User: An asparagine sits among the hydrophobic side chains of a helix in my target, a transposase InsH N-terminal domain-containing protein from Dyadobacter frigoris. How does this minibinder meet that surface?

Target: MKMQLFETLRIKFAQSDWSRNPEFGLLDTLLESHPELIRIVESDVLKGSKSSLFGRKDMPSVEQIVRSALYKELKGLDYRGLEYAQEDSRICEQFVKIDPLRPYSFQVFQKYISKITSENLEKLLVAINKIAIPEGLEDIE

Starting binder: SREELRILLRNILQAYYAYYRLASDGPGGPDDDVIEEIKEAFKELKEELEEFERRRRRRDDDDD

Computed backbone of the complex, before any changes:
Amino acid sequence: MKMQLFETLRIKFAQSDWSRNPEFGLLDTLLESHPELIRIVESDVLKGSKSSLFGRKDMPSVEQIVRSALYKELKGLDYRGLEYAQEDSRICEQFVKIDPLRPYSFQVFQKYISKITSENLEKLLVAINKIAIPEGLEDIE
Amino acid sequence: SREELRILLRNILQAYYAYYRLASDGPGGPDDDVIEEIKEAFKELKEELEEFERRRRRRDDDDD
Repeated sequence: MKMQLFETLRIKFAQSDWSRNPEFGLLDTLLESHPELIRIVESDVLKGSKSSLFGRKDMPSVEQIVRSALYKELKGLDYRGLEYAQEDSRICEQFVKIDPLRPYSFQVFQKYISKITSENLEKLLVAINKIAIPEGLEDIE
Repeated sequence: SREELRILLRNILQAYYAYYRLASDGPGGPDDDVIEEIKEAFKELKEELEEFERRRRRRDDDDD
């Protein structure tokens, strides 16, 4: 593991929400340091949308959609469970980057997460797995 | 399958956290047996990911 990554993790795990949820702390760190990961599924999320990234609409950002898909996948939630978690779980709020005063409905999550094709979600998961296996395996020896 | 990748990711993140804790514990360090267990876990996880990709790559080659 690179020293720069360790320094980032030290700062993050000084916060109790992340240190009590280390898998999401690590995943958050990998996503922040590897912005290309979100782009793997960006075209799926934006397909058929005109001004889909923002505006005054109740649409999540591409980043929020991808992070919510990952959170849902790793927690084994259905869309109603995800809706509940964003309101009940501080780690869900932080990882998905939810505004707790303006939560999304399960229908909004379902609408945008379901746009991600199975093929591209697999590509995303493979890419995350590759990055998460550190070059620093040799350093452990 | 997607469930296979999900399980693999969870296992990798858990191994990564264990490695982080070893590197962050400061003086005294962990037992050599614990270090070897973590190295073996990453080796196995890397092999699983490579096997998954070989299966996927074979499917792609057959489409030529």

Expert: That residue is target Asn129, and Leu8, Leu9, Ile12 and Leu49 of the binder gather around it. The binder's first helix also reaches target Glu73, Glu23 and Phe6, while its second lies along the stretch from target Val126 to Glu141. Every structure and effect on binding described here comes from computation, with no experiment behind it. Each design is compared with the reference, meaning the best one so far.

User: What does p.Arg2Asp do in the binder's first helix?

Expert: It is predicted to impair binding. Arg2 forms a salt bridge with target Glu73 and rests against Leu121 and Leu125, whereas the aspartate design cannot be placed reliably. A negative charge near target Glu73 and Glu122 may be repelled.

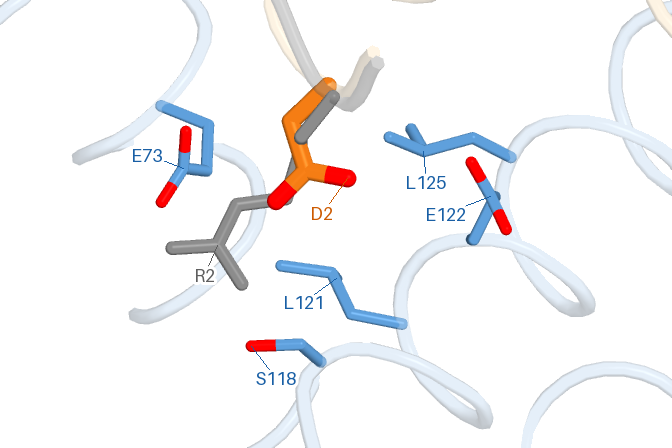
The p.Arg2Asp swap, with the old side chain gray, the new one orange, and target residues including Glu73 and Glu122 blue. Only one of the repeated predictions is pictured each time, with dashes for its possible hydrogen bonds; only those that persist from model to model count as bonds in the text.

User: What about p.Arg2Val, p.Ile12Thr and p.Tyr17Val together?

Expert: This design is computed to be favorable and becomes the reference. Val2 gives up the salt bridge but touches target Ser118 and makes a backbone hydrogen bond to Glu122. Thr12 adds a hydrogen bond to target Asn129 while staying against Ala132 and Ile133. Val17 trades target Phe13 for Glu23, keeping Pro22. No single swap can take the credit.

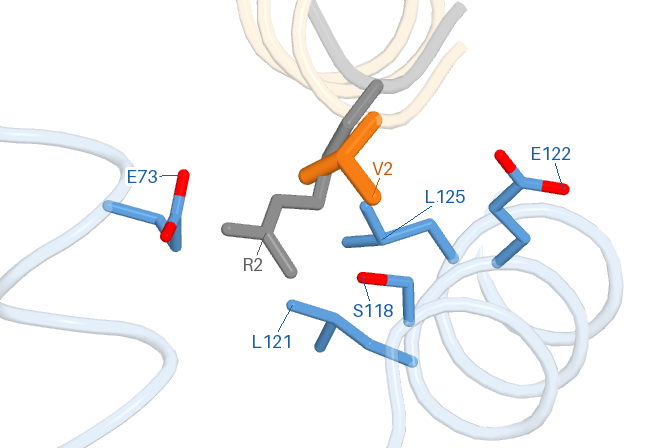
The p.Arg2Val swap beside target Glu73, Ser118 and Glu122.

User: And p.Thr12Ser with p.Leu49Ala?

Expert: The pair is computed to be unfavorable. Ser12 still bonds to target Asn129 but loses Ala132. On the binder's second helix, Ala49 no longer reaches target Val126, Asn129 or Lys130. Both swaps remove carbon from the interface, so thinner packing is a plausible cause.

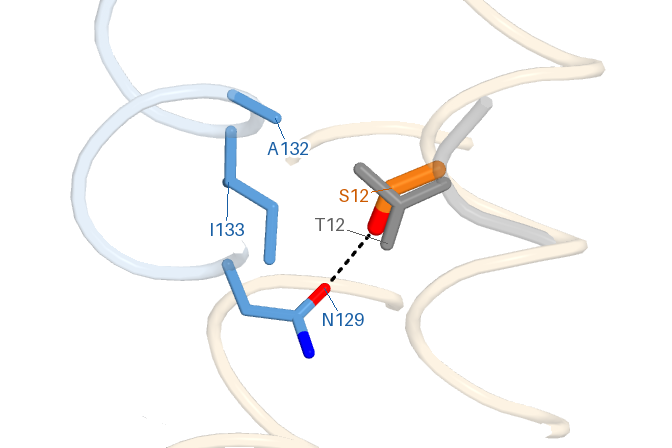
The p.Thr12Ser swap with target Asn129, Ala132 and Ile133.

User: How does p.Leu13Met fare?

Expert: Predicted binding is essentially unchanged, so Leu13 stays. Either side chain lies against target Glu23 and Leu26, as suits two hydrophobic residues of similar size.

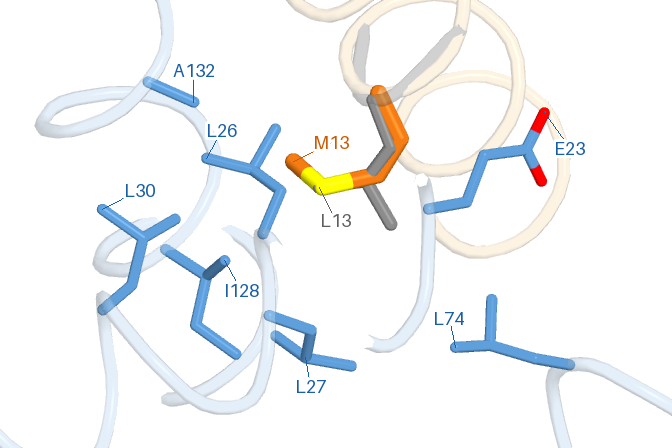
The p.Leu13Met swap near target Glu23 and Leu26.

User: What happens with p.Ser1Arg and p.Val17Glu?

Expert: Together they are predicted to impair binding. The binder's first residue only grazes target Glu122 in either form. Glu17 keeps valine's contact with target Pro22 but brings a negative charge close to Glu23. That repulsion is the likelier explanation, though the swap is not isolated.

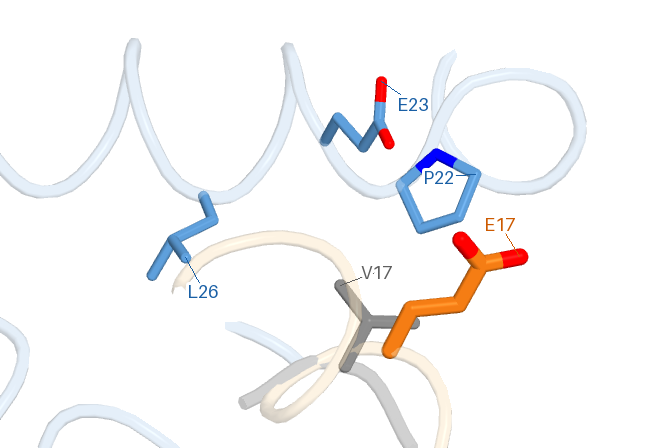
The p.Val17Glu swap with target Pro22, Glu23 and Leu26.

User: Suppose the design has p.Arg6Gln, p.Leu9Ala and p.Phe42Leu.

Expert: That is computed to be strongly unfavorable, and no dependable bound arrangement emerges. In the reference, Arg6 meets target Glu73, Leu9 meets target Leu74, Ile128 and Asn129, and Phe42 covers target Ile133, Leu137 and Ile140. Shrinking all three probably removes support from both binder helices.

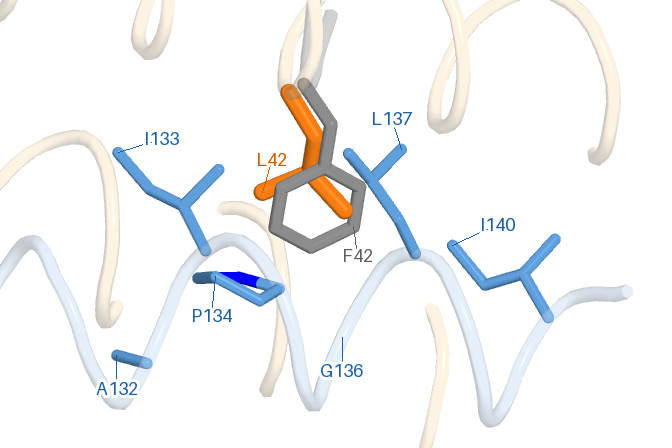
The p.Phe42Leu swap among target Ile133, Leu137 and Ile140.

User: What about p.Leu9Thr with p.Gln14Asn?

Expert: These swaps are predicted to improve binding, and both enter the reference. Thr9 keeps target Leu74, exchanges Ile128 for Leu125 and hydrogen-bonds to Asn129. The shorter Asn14 draws back from target Glu23, which gains a salt bridge with binder Arg10. Either polar pairing could contribute.

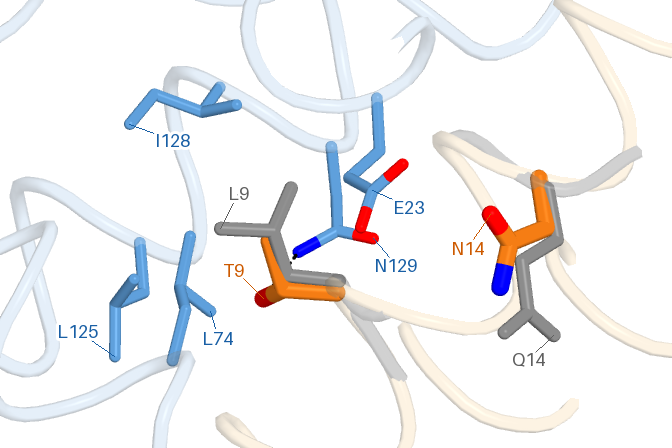
The p.Leu9Thr and p.Gln14Asn swaps with target Glu23, Leu74, Leu125 and Asn129.

User: What does p.Glu53Ala do on the second helix?

Expert: It is computed to be unfavorable. Glu53 leans on target Val126 and forms a salt bridge with Lys130, while alanine makes no lasting contact. Reach and negative charge both seem useful here.

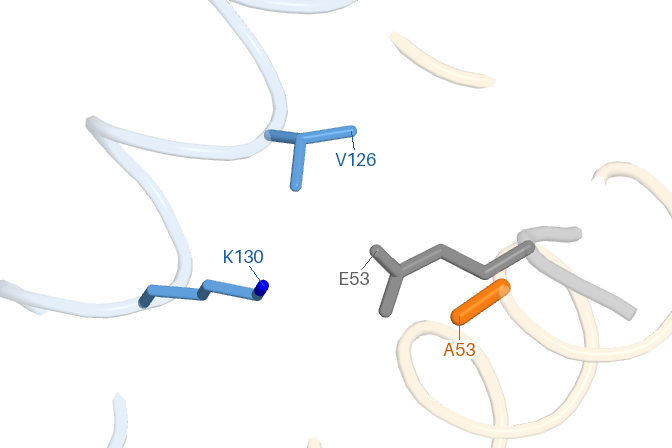
The p.Glu53Ala swap opposite target Val126 and Lys130.

User: And p.Leu5Phe, p.Arg10Val and p.Val17Trp?

Expert: The combination is predicted to impair binding severely. Val10 loses arginine's salt bridge to target Glu23 and its hydrogen bond to the Leu74 backbone. Phe5 touches the same target residues as leucine, and Trp17 trades target Leu26 for Phe13. The lost polar links are an obvious suspect, but the larger rings may also fit poorly.

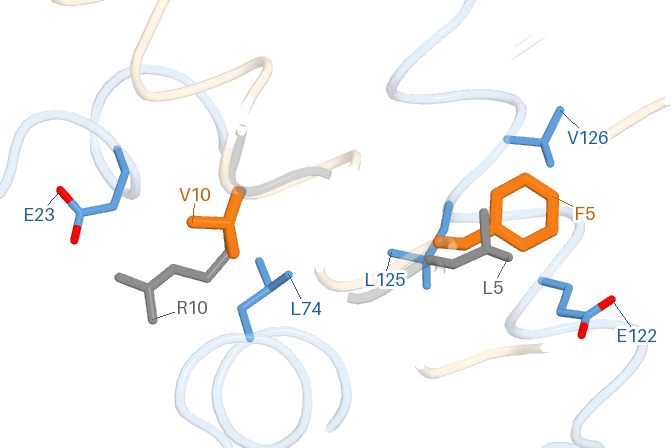
The p.Leu5Phe and p.Arg10Val swaps with target Glu23, Leu74 and Leu125.

User: How do p.Ser1Asp, p.Tyr19Phe and p.Leu45Ala compare?

Expert: They are computed to be about neutral and are not kept. Asp1 gains a backbone hydrogen bond to target Glu122, and Ala45 settles against target Ile133, which leucine only brushes. Phe19 retains target Phe6 and Ile140 and adds Asp139, suggesting that the ring can do this packing without its hydroxyl.

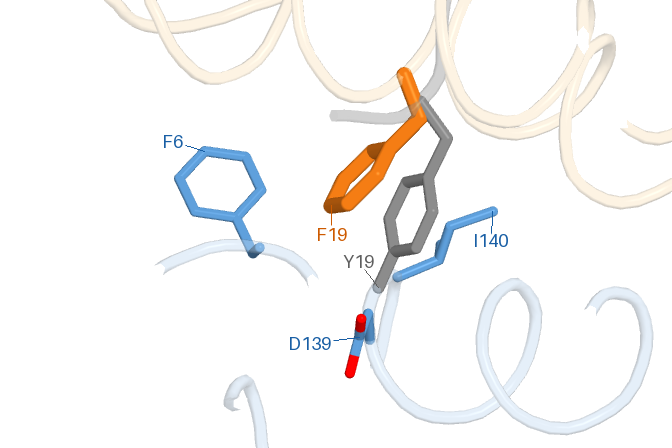
The p.Tyr19Phe swap with target Phe6, Asp139 and Ile140.

User: What about the charge reversal p.Lys39Glu?

Expert: It makes little difference to predicted binding, and Lys39 stays. Lysine contacts target Ile140 and pairs with Glu141, while glutamate lies against Leu137 instead. A salt bridge to the very end of the target chain may be worth little.

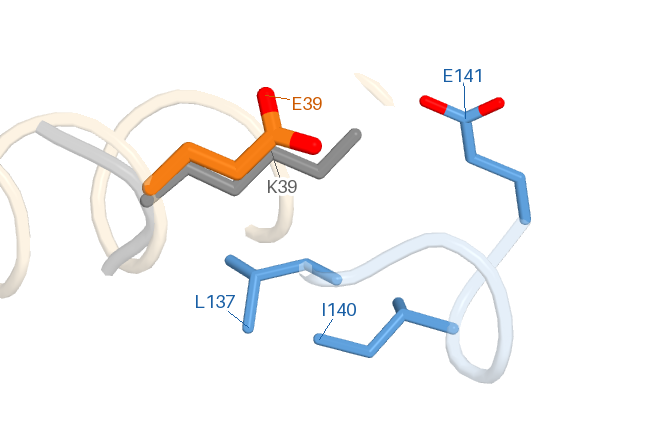
The p.Lys39Glu swap near target Leu137, Ile140 and Glu141.

User: What comes of p.Tyr20Asn with p.Leu45Met?

Expert: This design is predicted to impair binding. Tyr20 spans target Phe6, Leu9 and Phe13 and hydrogen-bonds to the backbone of target Arg10. Asn20 holds only Phe6, through packing and a bond to its backbone. Met45 gains firmer contact with target Ile133, apparently without making up for the missing ring.

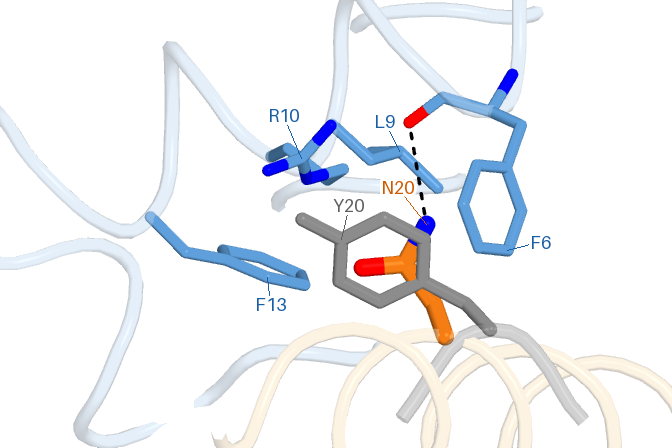
The p.Tyr20Asn swap with target Phe6, Leu9, Arg10 and Phe13.

User: And p.Thr12Leu combined with p.Lys39Glu?

Expert: That pairing is computed to be highly unfavorable. Leu12 still touches target Asn129, Ala132 and Ile133, but its side chain cannot hydrogen-bond. Glu39 now sits near the like charge of target Glu141. Since p.Lys39Glu alone is roughly neutral, the leucine probably does most of the damage, through added bulk or the lost hydroxyl.

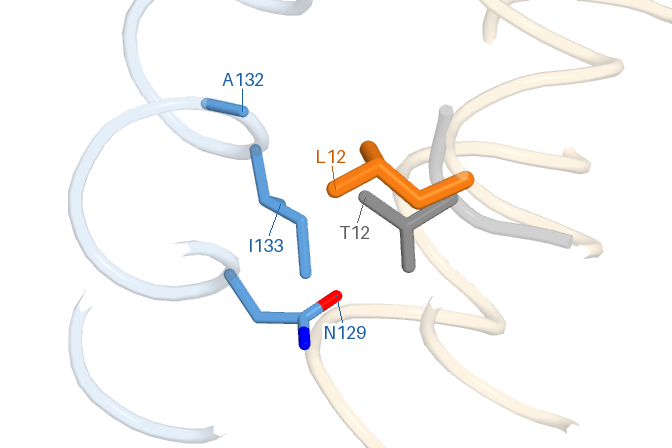
The p.Thr12Leu swap beside target Asn129, Ala132 and Ile133.

User: What does p.Phe42His do?

Expert: It is predicted to impair binding greatly. Phe42 nestles among target Ile133, Pro134, Leu137 and Ile140, and histidine retains only Pro134. A smaller, more polar ring appears ill suited to this hydrophobic patch.

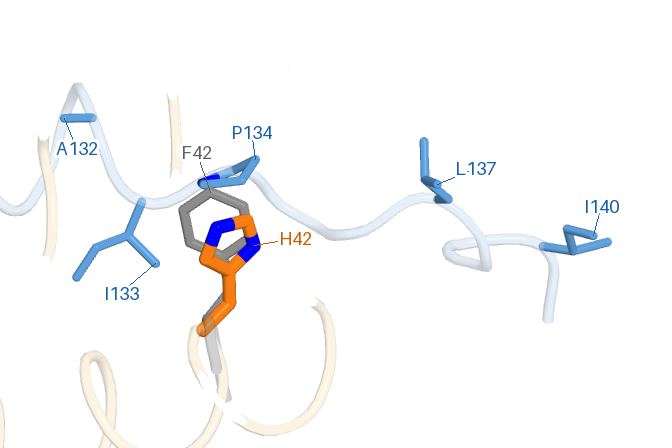
The p.Phe42His swap among target Ile133, Pro134, Leu137 and Ile140.

User: How about p.Val2Gly?

Expert: The swap is computed to be favorable and joins the reference. Val2 contacts target Glu73, Ser118, Leu121 and Glu122, whereas glycine merely skims Glu73. The contacts do not explain this gain.

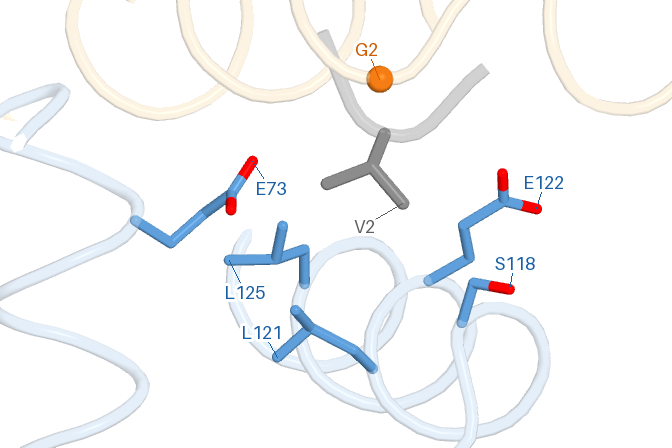
The p.Val2Gly swap near target Glu73, Ser118, Leu121 and Glu122.

User: And p.Leu5Ala?

Expert: Alanine there is computed to be very unfavorable. Binder Leu5 lies across target Glu122, Leu125 and Val126, but Ala5 reaches only Leu125. Binder Leu49 also loses target Val126, so the swap likely loosens packing shared by both helices.

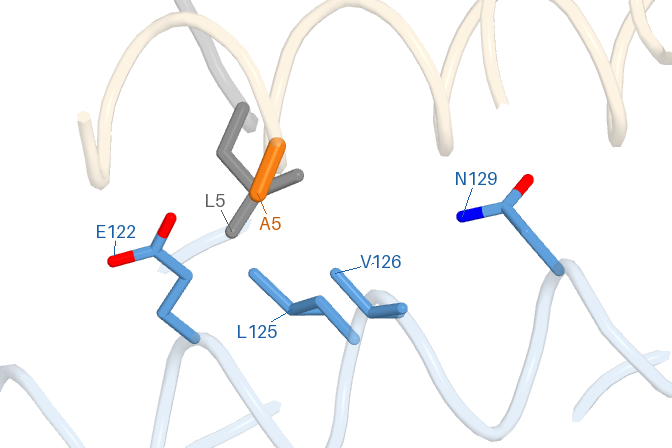
The p.Leu5Ala swap with target Glu122, Leu125 and Val126.

User: Which design is best overall?

Expert: The one carrying p.Arg2Gly, p.Leu9Thr, p.Ile12Thr, p.Gln14Asn and p.Tyr17Val relative to the start. Together these are predicted to improve binding greatly, with a confidently modelled interface.

Final binder: SGEELRILTRNTLNAYVAYYRLASDGPGGPDDDVIEEIKEAFKELKEELEEFERRRRRRDDDDD

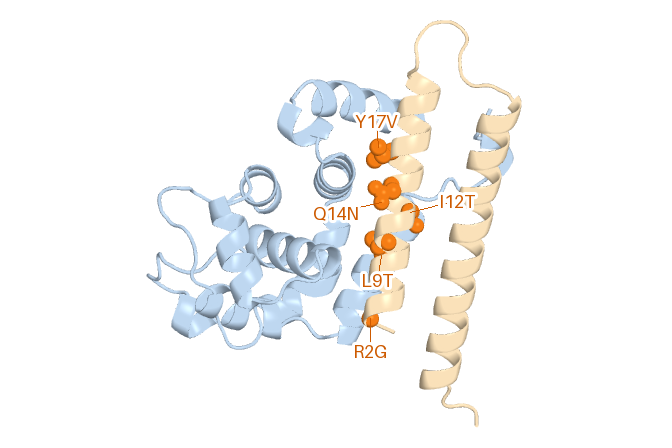
The whole final complex, with the target pale blue, the binder pale orange, and side chains that differ from the start as orange spheres.

User: What does this target want from a binder?

Expert: The predictions favor small hydrogen-bonding side chains at target Asn129, with substantial hydrophobic ones on either side. Binder Thr9 and Thr12 each offer a hydroxyl for the asparagine and a methyl for its neighbors, although both arrive alongside other swaps. The clearest single cases are binder Leu5, against target Leu125 and Val126, and binder Phe42, in the patch from target Ile133 to Ile140. An aromatic ring at binder position 20 also appears to suit target Phe6, Leu9 and Phe13.

Among charges, the predictions favor binder Glu53 opposite target Lys130 and, less directly, binder Arg10 opposite target Glu23. Binder position 13 tolerates methionine, position 39 tolerates glutamate, and position 2 does best with glycine among the residues tried. The predictions argue against alanine at binder positions 5 and 53, histidine at 42 and aspartate at 2, and probably against leucine at 12 and glutamate at 17.